The target is 30S ribosomal protein S8 from Nanoarchaeota: MVDIINDFFSHATNCINVGKREVEFNYYNKLLLNILEKLKEYKFVEEYKTEGKKIIARFSEYFNFGKAIHPRYPVSYKELEKYEKRYLPASGFGILLVSTNKGIKTNEECKREKIGGVLVAVVY

The starting nanobody, numbered sequentially along its chain, is: EVQLVESGGGVVQPGGSLRLSCVASRITLRGRNIAWYRQTPGNQRDWLATILGNGVEYYADSVKGRFTVSRDNAKNTVYLQMNSLRPEDTALYYCRDVDDNYWGQGTLVTVSS

Here is the predicted structure of the unmutated complex.
């Protein structure tokens, strides 16, 4: 099964590991764009743009790792600590991205707003 | 008290179709995130599909392309359309209000020759 989010983060992580912070990727969908906007808000991404079917994203020095989460688990905001322990390297380090009825939110935003959704990615 | 009630289960032959319904009372499903699960005896519940309050749908790989989740806010109902059913789809099917963790009692689907 093609997973654009996982393929993007795998490519981005490989680029970062060899010292490239500008990442070019040949596919995107609306979910990826919404994720990148949230990552820009949290300063993991400095800028991104689309050129036709390509996306070009510049990652900040704060970005070390990203990964899609599968299966796309439905989660209550009350359950988020379980997933924070599972996916994040330390308490308070990194973010989980949740697709909610109000758009992409982080684990801390979901807890504060008392909304859940579907886990889609981890970034740290 | 809040209740979710699943219905539409039954016995079908392989390759058949069923539509399950999840009807809520004492809460409004509009804007809520609703998920479908199934369970076989002795096993954990398996997640199948989710429809977010804004209409975005997510599916487990095992049912993608065969199952479709949908919402009818006027009827306070979420549906699971199941096509191309297989014997391994035999299970008790549940709906869940994800945010407040309300569950129905389940509806049984049996797929057998």
């Amino acid at each position: 099964m093609v997973d654009i989010i996982n393929d993007f983060f795998s490519h981005a992580t490989n680029c970062i590991n060899v010292g490239k912070r500008e990442v070019e990727f040949n596919y995107y969908n609306k979910l990826l764009l919404n994720i990148l906007e949230k990552l820009k808000e949290y300063k993991f991404v400095e800028e991104y743009k689309t050129e036709g079917k390509k996306i070009i994203a510049r990652f900040s020095e704060y970005f070390n790792f990203g990964k899609a989460i599968h299966p796309r688990y439905p989660v209550s905001y009350k359950e988020l600590e379980k997933y924070e322990k599972r996916y994040l390297p330390a308490s308070g380090f990194g973010i989980l991205l949740v697709s909610t009825n109000k758009g992409i939110k982080t684990n801390e935003e979901c807890k504060r707003e008392k909304i859940g959704g579907v886990l889609v990615a981890v970034v740290y | 008290e809040v209740q979710l009630v699943e219905s539409g289960g039954g016995v079908v032959q392989p390759g058949g179709s069923l539509r399950l319904s999840c009807v809520a009372s004492r809460i409004t499903l509009r804007g809520r995130n609703i998920a479908w699960y199934r369970q076989t005896p002795g096993n954990q519940r398996d997640w199948l599909a989710t429809i977010l309050g804004n209409g975005v749908e997510y599916y487990a790989d095992s049912v993608k392309g065969r199952f479709t989740v949908s919402r009818d806010n006027a009827k306070n109902t979420v549906y699971l359309q199941m096509n191309s059913l297989r014997p391994e789809d035999t299970a008790l099917y549940y709906c869940r209000d994800v945010d407040d963790n309300y569950w129905g009692q389940g509806t049984l689907v049996t797929v057998s020759s």

All structures and binding effects described here come from computation, not from measurement.

Round 1 introduces D99K in the nanobody's CDR3, where the aspartate rests against target I115 and hydrogen-bonds to target S76 and the G116 backbone. Predicted affinity falls sharply, and the starting design remains the current lead. No reliable bound structure emerges. A long, positive side chain probably cannot reproduce the short polar contact with the target backbone.

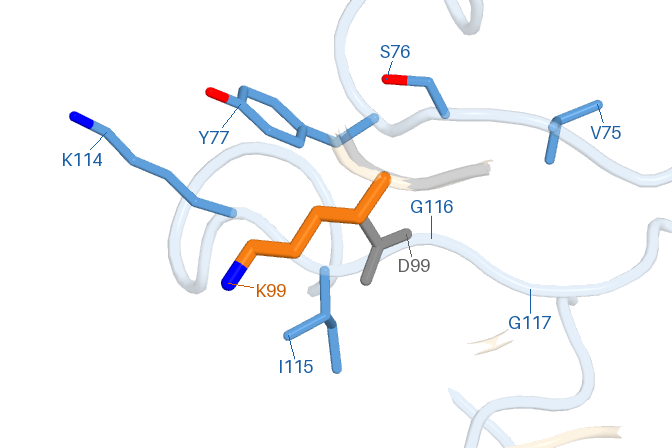
D99K overlaid on the earlier pose near target S76, I115 and G116, with the old side chain gray, the new one orange and target residues blue. Dashes in these pictures mark polar contacts in a single prediction; a bond that most other predictions lack is treated as absent in the text.

Round 2 tests V98S at the adjacent CDR3 position, which touches target P74 and V75. The variant ranks far lower and cannot be placed on the target with confidence. Serine is smaller and polar, so the loss suggests that this patch needs a hydrophobic partner.

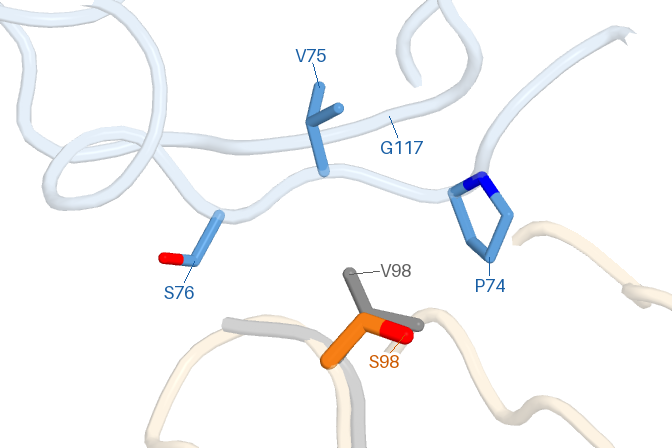
V98S beside target P74 and V75.

Round 3 combines N33Y/L52Q/R96K. In the nanobody, CDR1 N33 hydrogen-bonds to the target G116 backbone, CDR2 L52 covers target S99, T100 and G117, and CDR3 R96 bonds to the target P74 backbone and forms a salt bridge with E79. Computed binding goes down steeply, leaving no dependable pose. Lost hydrophobic packing or a disturbed salt bridge could be responsible, but the effects cannot be separated.

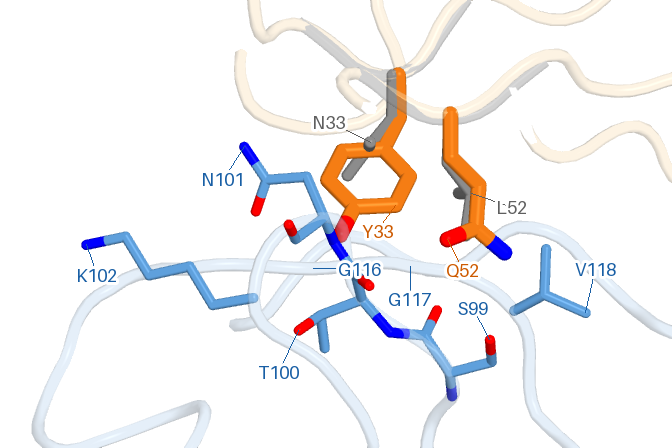
L52Q and N33Y overlaid on the earlier pose near target S99, T100 and G116.

Round 4 makes G31R/N33R/A35P/N54D. Besides N33, this replaces CDR1 residues G31, whose backbone bonds to target N101, and A35, which touches target P74. CDR2 N54 bonds to the backbone of target T100 and N101. The set is expected to reduce affinity greatly, and its contacts are uncertain. The arginines may crowd the interface, or proline may distort its strand.

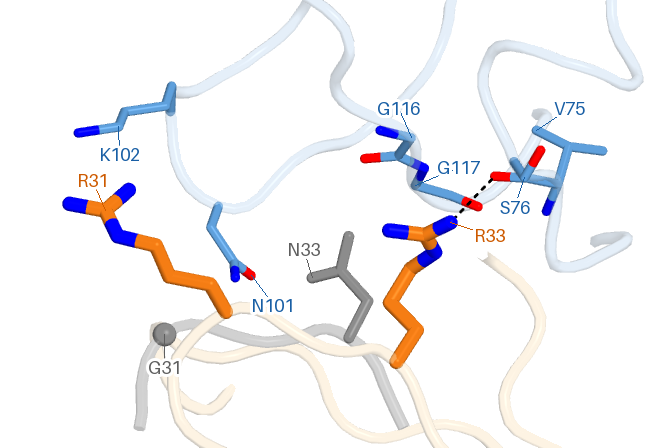
N33R and G31R near target N101, K102 and G116.

In round 5, A35M/N54Y enlarges the nanobody residues facing target P74 and N101, respectively. The pair is far inferior by the score, with no trustworthy placement. One or both side chains may be too bulky for the space available.

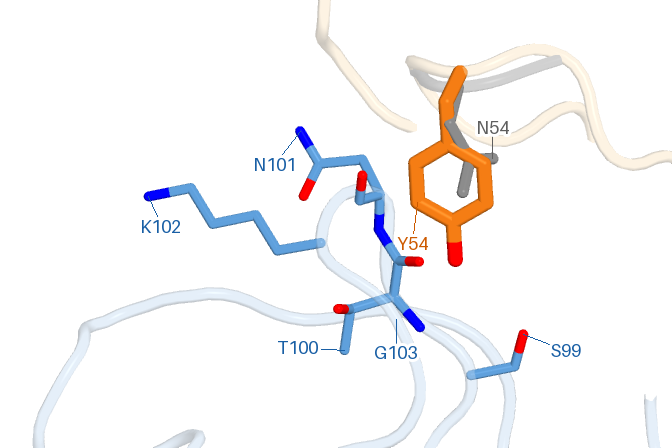
N54Y overlaid on the earlier pose near target T100, N101 and K102.

Round 6 applies G31N/V98I/D99N/N101D. Nanobody G31 bonds to target N101, V98 touches target P74 and V75, and D99 engages target S76, I115 and G116. The nanobody's own N101, in CDR3, has no steady partner. Predicted affinity rises, and this variant becomes the current lead.

I98 now also reaches target G116, while N99 keeps target I115 and G116 but loses the S76 bond. N31 retains its backbone bond, and nanobody N33 gains contact with target N101. Fuller packing by isoleucine may help, although no mutation is isolated.

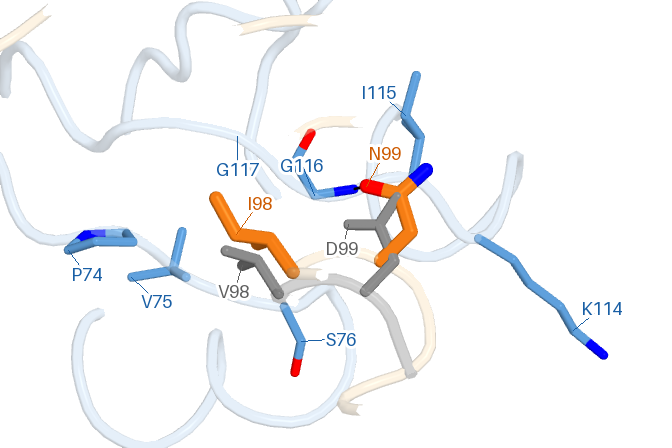
D99N and V98I near target P74, V75, I115 and G116.

Round 7 tests N33Y/Y58H. Nanobody N33 bonds to target N101 and the G116 backbone, while Y58 in CDR2 lies against target R72, S99 and V118 and hydrogen-bonds to S99. The variant ranks higher, and both mutations are carried forward.

Y33 spreads across target S99, T100, N101, G117 and V118, bonding to S99 and the T100 backbone, whereas H58 keeps only target R72. Nanobody L52 gains target V118 and N99 gains target N101, but nanobody N31, A35 and W47 lose their contacts with target N101, P74 and R72, respectively. The ring's broad coverage plausibly outweighs these losses. N33Y also appears in round 3, so its accompanying residues seem to matter.

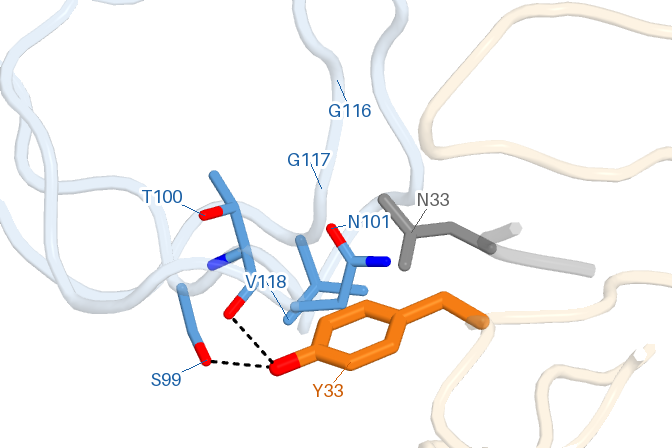
N33Y among target S99, T100, N101, G117 and V118.

Round 8 alters CDR3 with R96N/I98Y. R96 pairs with target E79, and I98 sits against target P74, G116 and G117. Computed binding drops markedly, and no convincing complex forms. Asparagine cannot supply the salt bridge and tyrosine may fit poorly against the target, so either could contribute.

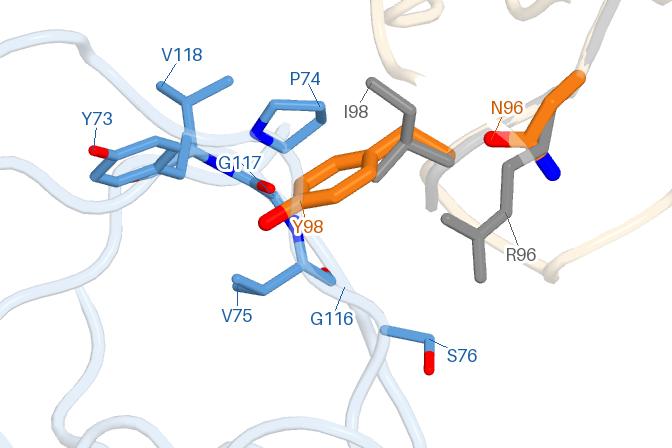
I98Y and R96N overlaid on the earlier pose near target P74, S76 and G117.

Round 9 makes the single mutation Y33K, replacing the ring that spans target S99 to N101, G117 and V118. This is expected to reduce affinity substantially, and the binding mode is left unresolved. A flexible, charged chain is probably a poor substitute for a flat ring on this uncharged surface.

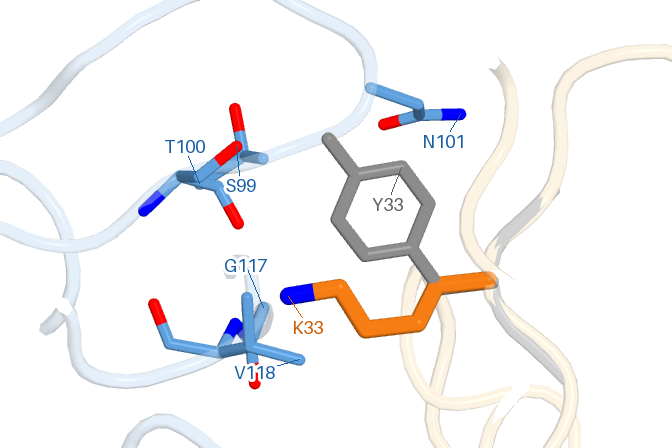
Y33K overlaid on the earlier pose near target S99, T100 and V118.

Round 10 introduces Y33R/R96K/N99F. It changes the same ring, the arginine paired with target E79, and the asparagine that hydrogen-bonds to target N101 and G116. The variant ranks far below the current lead and lacks a credible pose. Charge at position 33 may hurt as in round 9, and phenylalanine cannot make asparagine's side-chain hydrogen bonds.

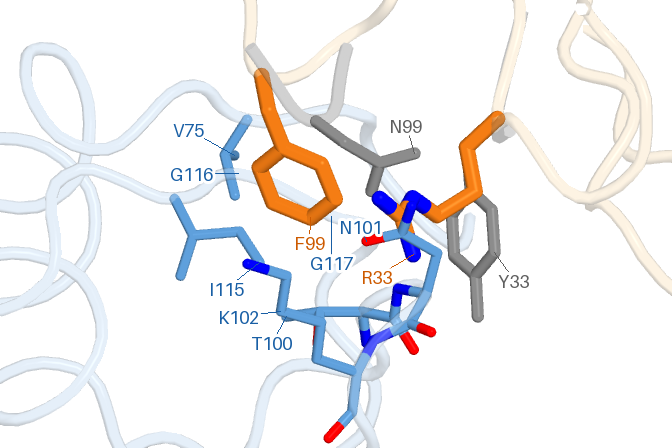
Y33R and N99F overlaid on the earlier pose near target N101, I115 and G116.

Round 11 tests L52W/N99G/D101G. Nanobody L52 touches target V118, N99 bonds to target N101 and G116, and D101 now rests against target S76. Predicted affinity falls a long way, and new contacts cannot be assigned. Tryptophan may be too large, while the glycines remove side-chain contacts and could loosen CDR3.

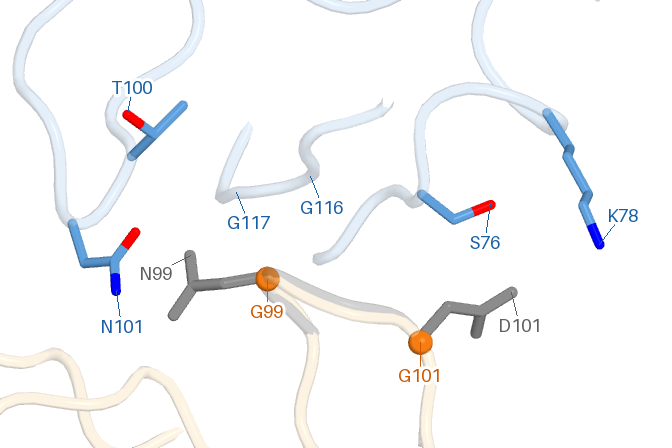
N99G and D101G overlaid on the earlier pose near target S76, N101 and G116.

In round 12, Y33F removes the hydroxyl from the nanobody tyrosine that bonds to target S99 and the T100 backbone. The result is superior by the score and becomes the current lead. F33 loses those hydrogen bonds but still covers target S99, T100, N101, G117 and V118. Ring packing therefore appears to matter more here than the hydroxyl does.

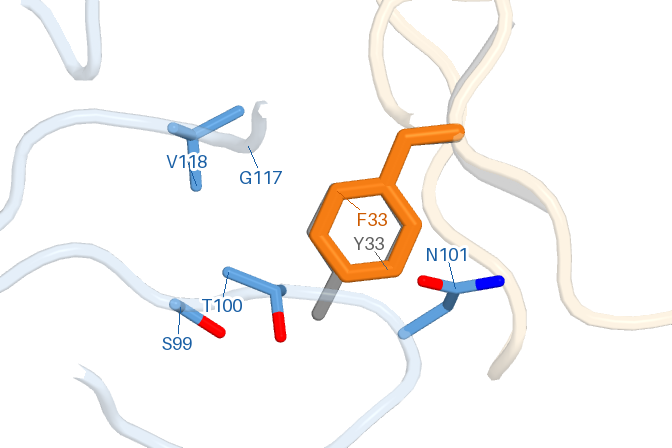
Y33F beside target S99, T100 and V118.

Round 13 applies R32K/F33Y/N54D. R32 in CDR1 only grazes target N101, F33 covers the patch around target S99 and V118, and N54 no longer has a stable contact. Computed binding goes up, and all three mutations are kept.

Y33 regains its bonds to target S99 and T100, while K32 and D54 remain as peripheral as their predecessors. The contacts do not explain the gain. Because round 12 favors phenylalanine when position 33 alone changes, the benefit may arise indirectly from K32, D54 or the combination.

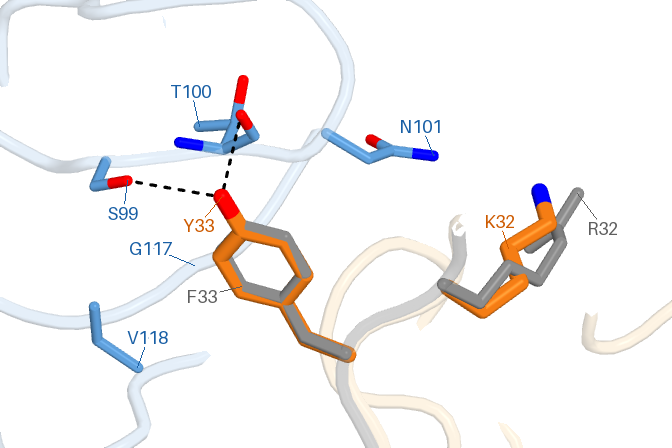
F33Y and R32K near target S99, T100 and N101.

Round 14 introduces A35W/R96Y. Nanobody A35 again touches target P74, and R96 hydrogen-bonds to target S76 while pairing with E79. The variant scores as greatly inferior, with no well-defined complex. Tryptophan probably overfills the space beside the proline, as methionine may in round 5, and tyrosine lacks the charge for a salt bridge.

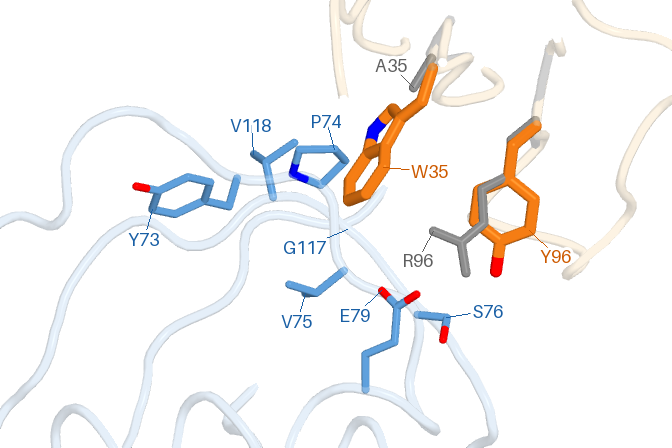
A35W and R96Y overlaid on the earlier pose near target P74, S76 and E79.

Round 15 combines Y33E/H58Y/R96K/N99S. Y33 covers the target S99 patch, H58 touches target R72, R96 engages target S76 and E79, and N99 bonds to target N101 and G116. A large fall in predicted affinity follows, and the bound arrangement is uncertain. Exchanging the ring for a charged residue is a likely cause, although the other mutations may add to it.

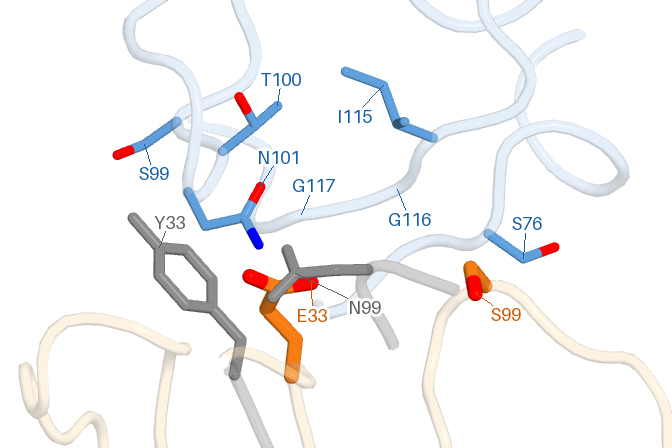
Y33E and N99S near target S99, N101 and G116.

Round 16 tests K32R/N99S. Nanobody K32 brushes target N101, whereas N99 hydrogen-bonds to both that residue and the target G116 backbone. The pair ranks much lower. R32 remains marginal, and the new serine keeps only the backbone-to-backbone bond with target G116. Since earlier leads carry R32, the likelier explanation is that serine is too short to make asparagine's contacts.

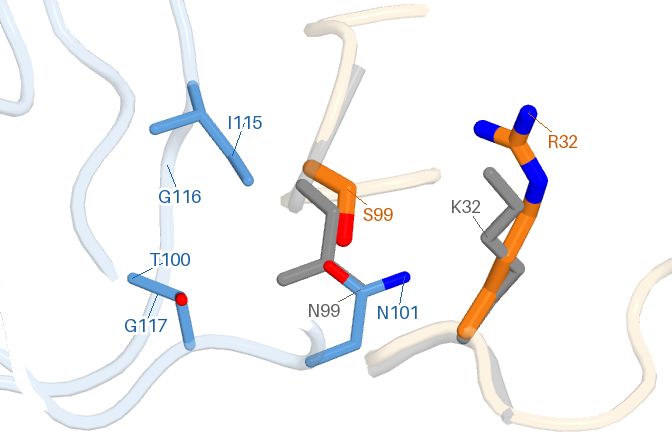
N99S and K32R near target N101 and G116.

Round 17 makes H58Y/I98F/N99Y. H58 touches target R72, I98 lies against target P74 and G117, and N99 bridges target N101 and G116. Computed binding goes down heavily.

Y58 keeps target R72, F98 adds target V118, and Y99 packs against target I115 and G116 while retaining bonds to N101 and, through its backbone only, G116. However, nanobody Y33 loses target S99 and its T100 hydrogen bond, bonding to the target N101 backbone instead. The added bulk may push Y33 out of its favored position.

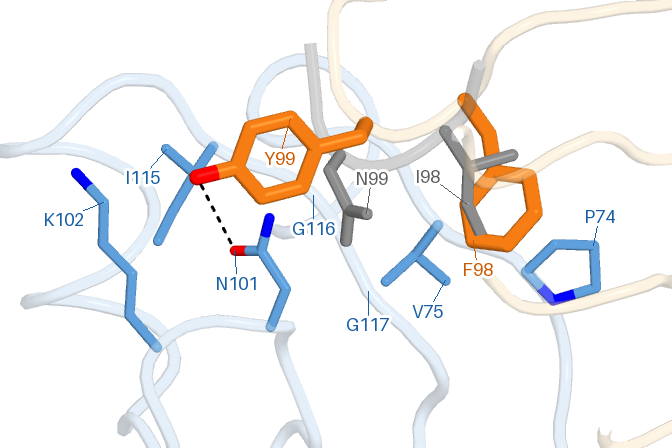
N99Y and I98F near target P74, N101, I115 and G116.

The best design overall is the lead from round 13, which carries G31N/R32K/N33Y/N54D/Y58H/V98I/D99N/N101D. It ranks far above the starting nanobody, and its interface is predicted with confidence.

Its sequence is: EVQLVESGGGVVQPGGSLRLSCVASRITLRNKYIAWYRQTPGNQRDWLATILGDGVEHYADSVKGRFTVSRDNAKNTVYLQMNSLRPEDTALYYCRDINDDYWGQGTLVTVSS

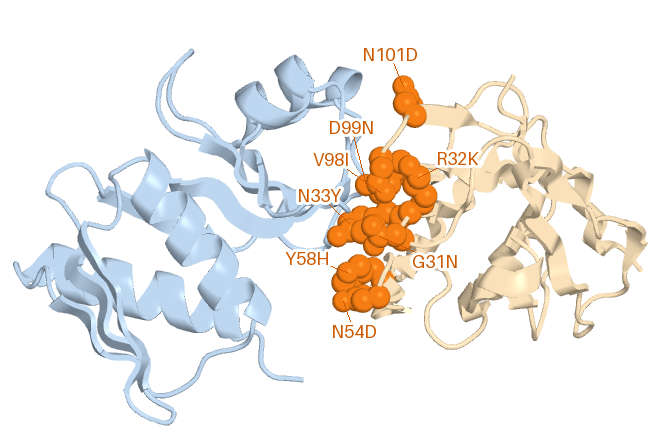
The whole final complex, with the target pale blue, the nanobody pale orange and side chains that differ from the start as orange spheres.

Against this target, the predictions favor an aromatic ring at nanobody position 33, covering target S99 to N101, G117 and V118. Both tyrosine and phenylalanine serve. They also favor a branched hydrophobic residue at 98 against target P74, and asparagine at 99 to link target N101 with the G116 backbone. Every lead keeps arginine at 96, which pairs with target E79, although its replacements are never tested alone.

Around this core, nanobody A35 and framework W47 meet target P74, L52 meets target V118, and H58 meets target R72. Nanobody D101 adds a salt bridge to target K78.

The predictions most clearly disfavor lysine at nanobody positions 33 or 99 and serine at 98. Combined mutations also argue, less directly, against other charged residues at 33, bulk at 35, aromatic rings at 98 or 99, and a shorter side chain at 99.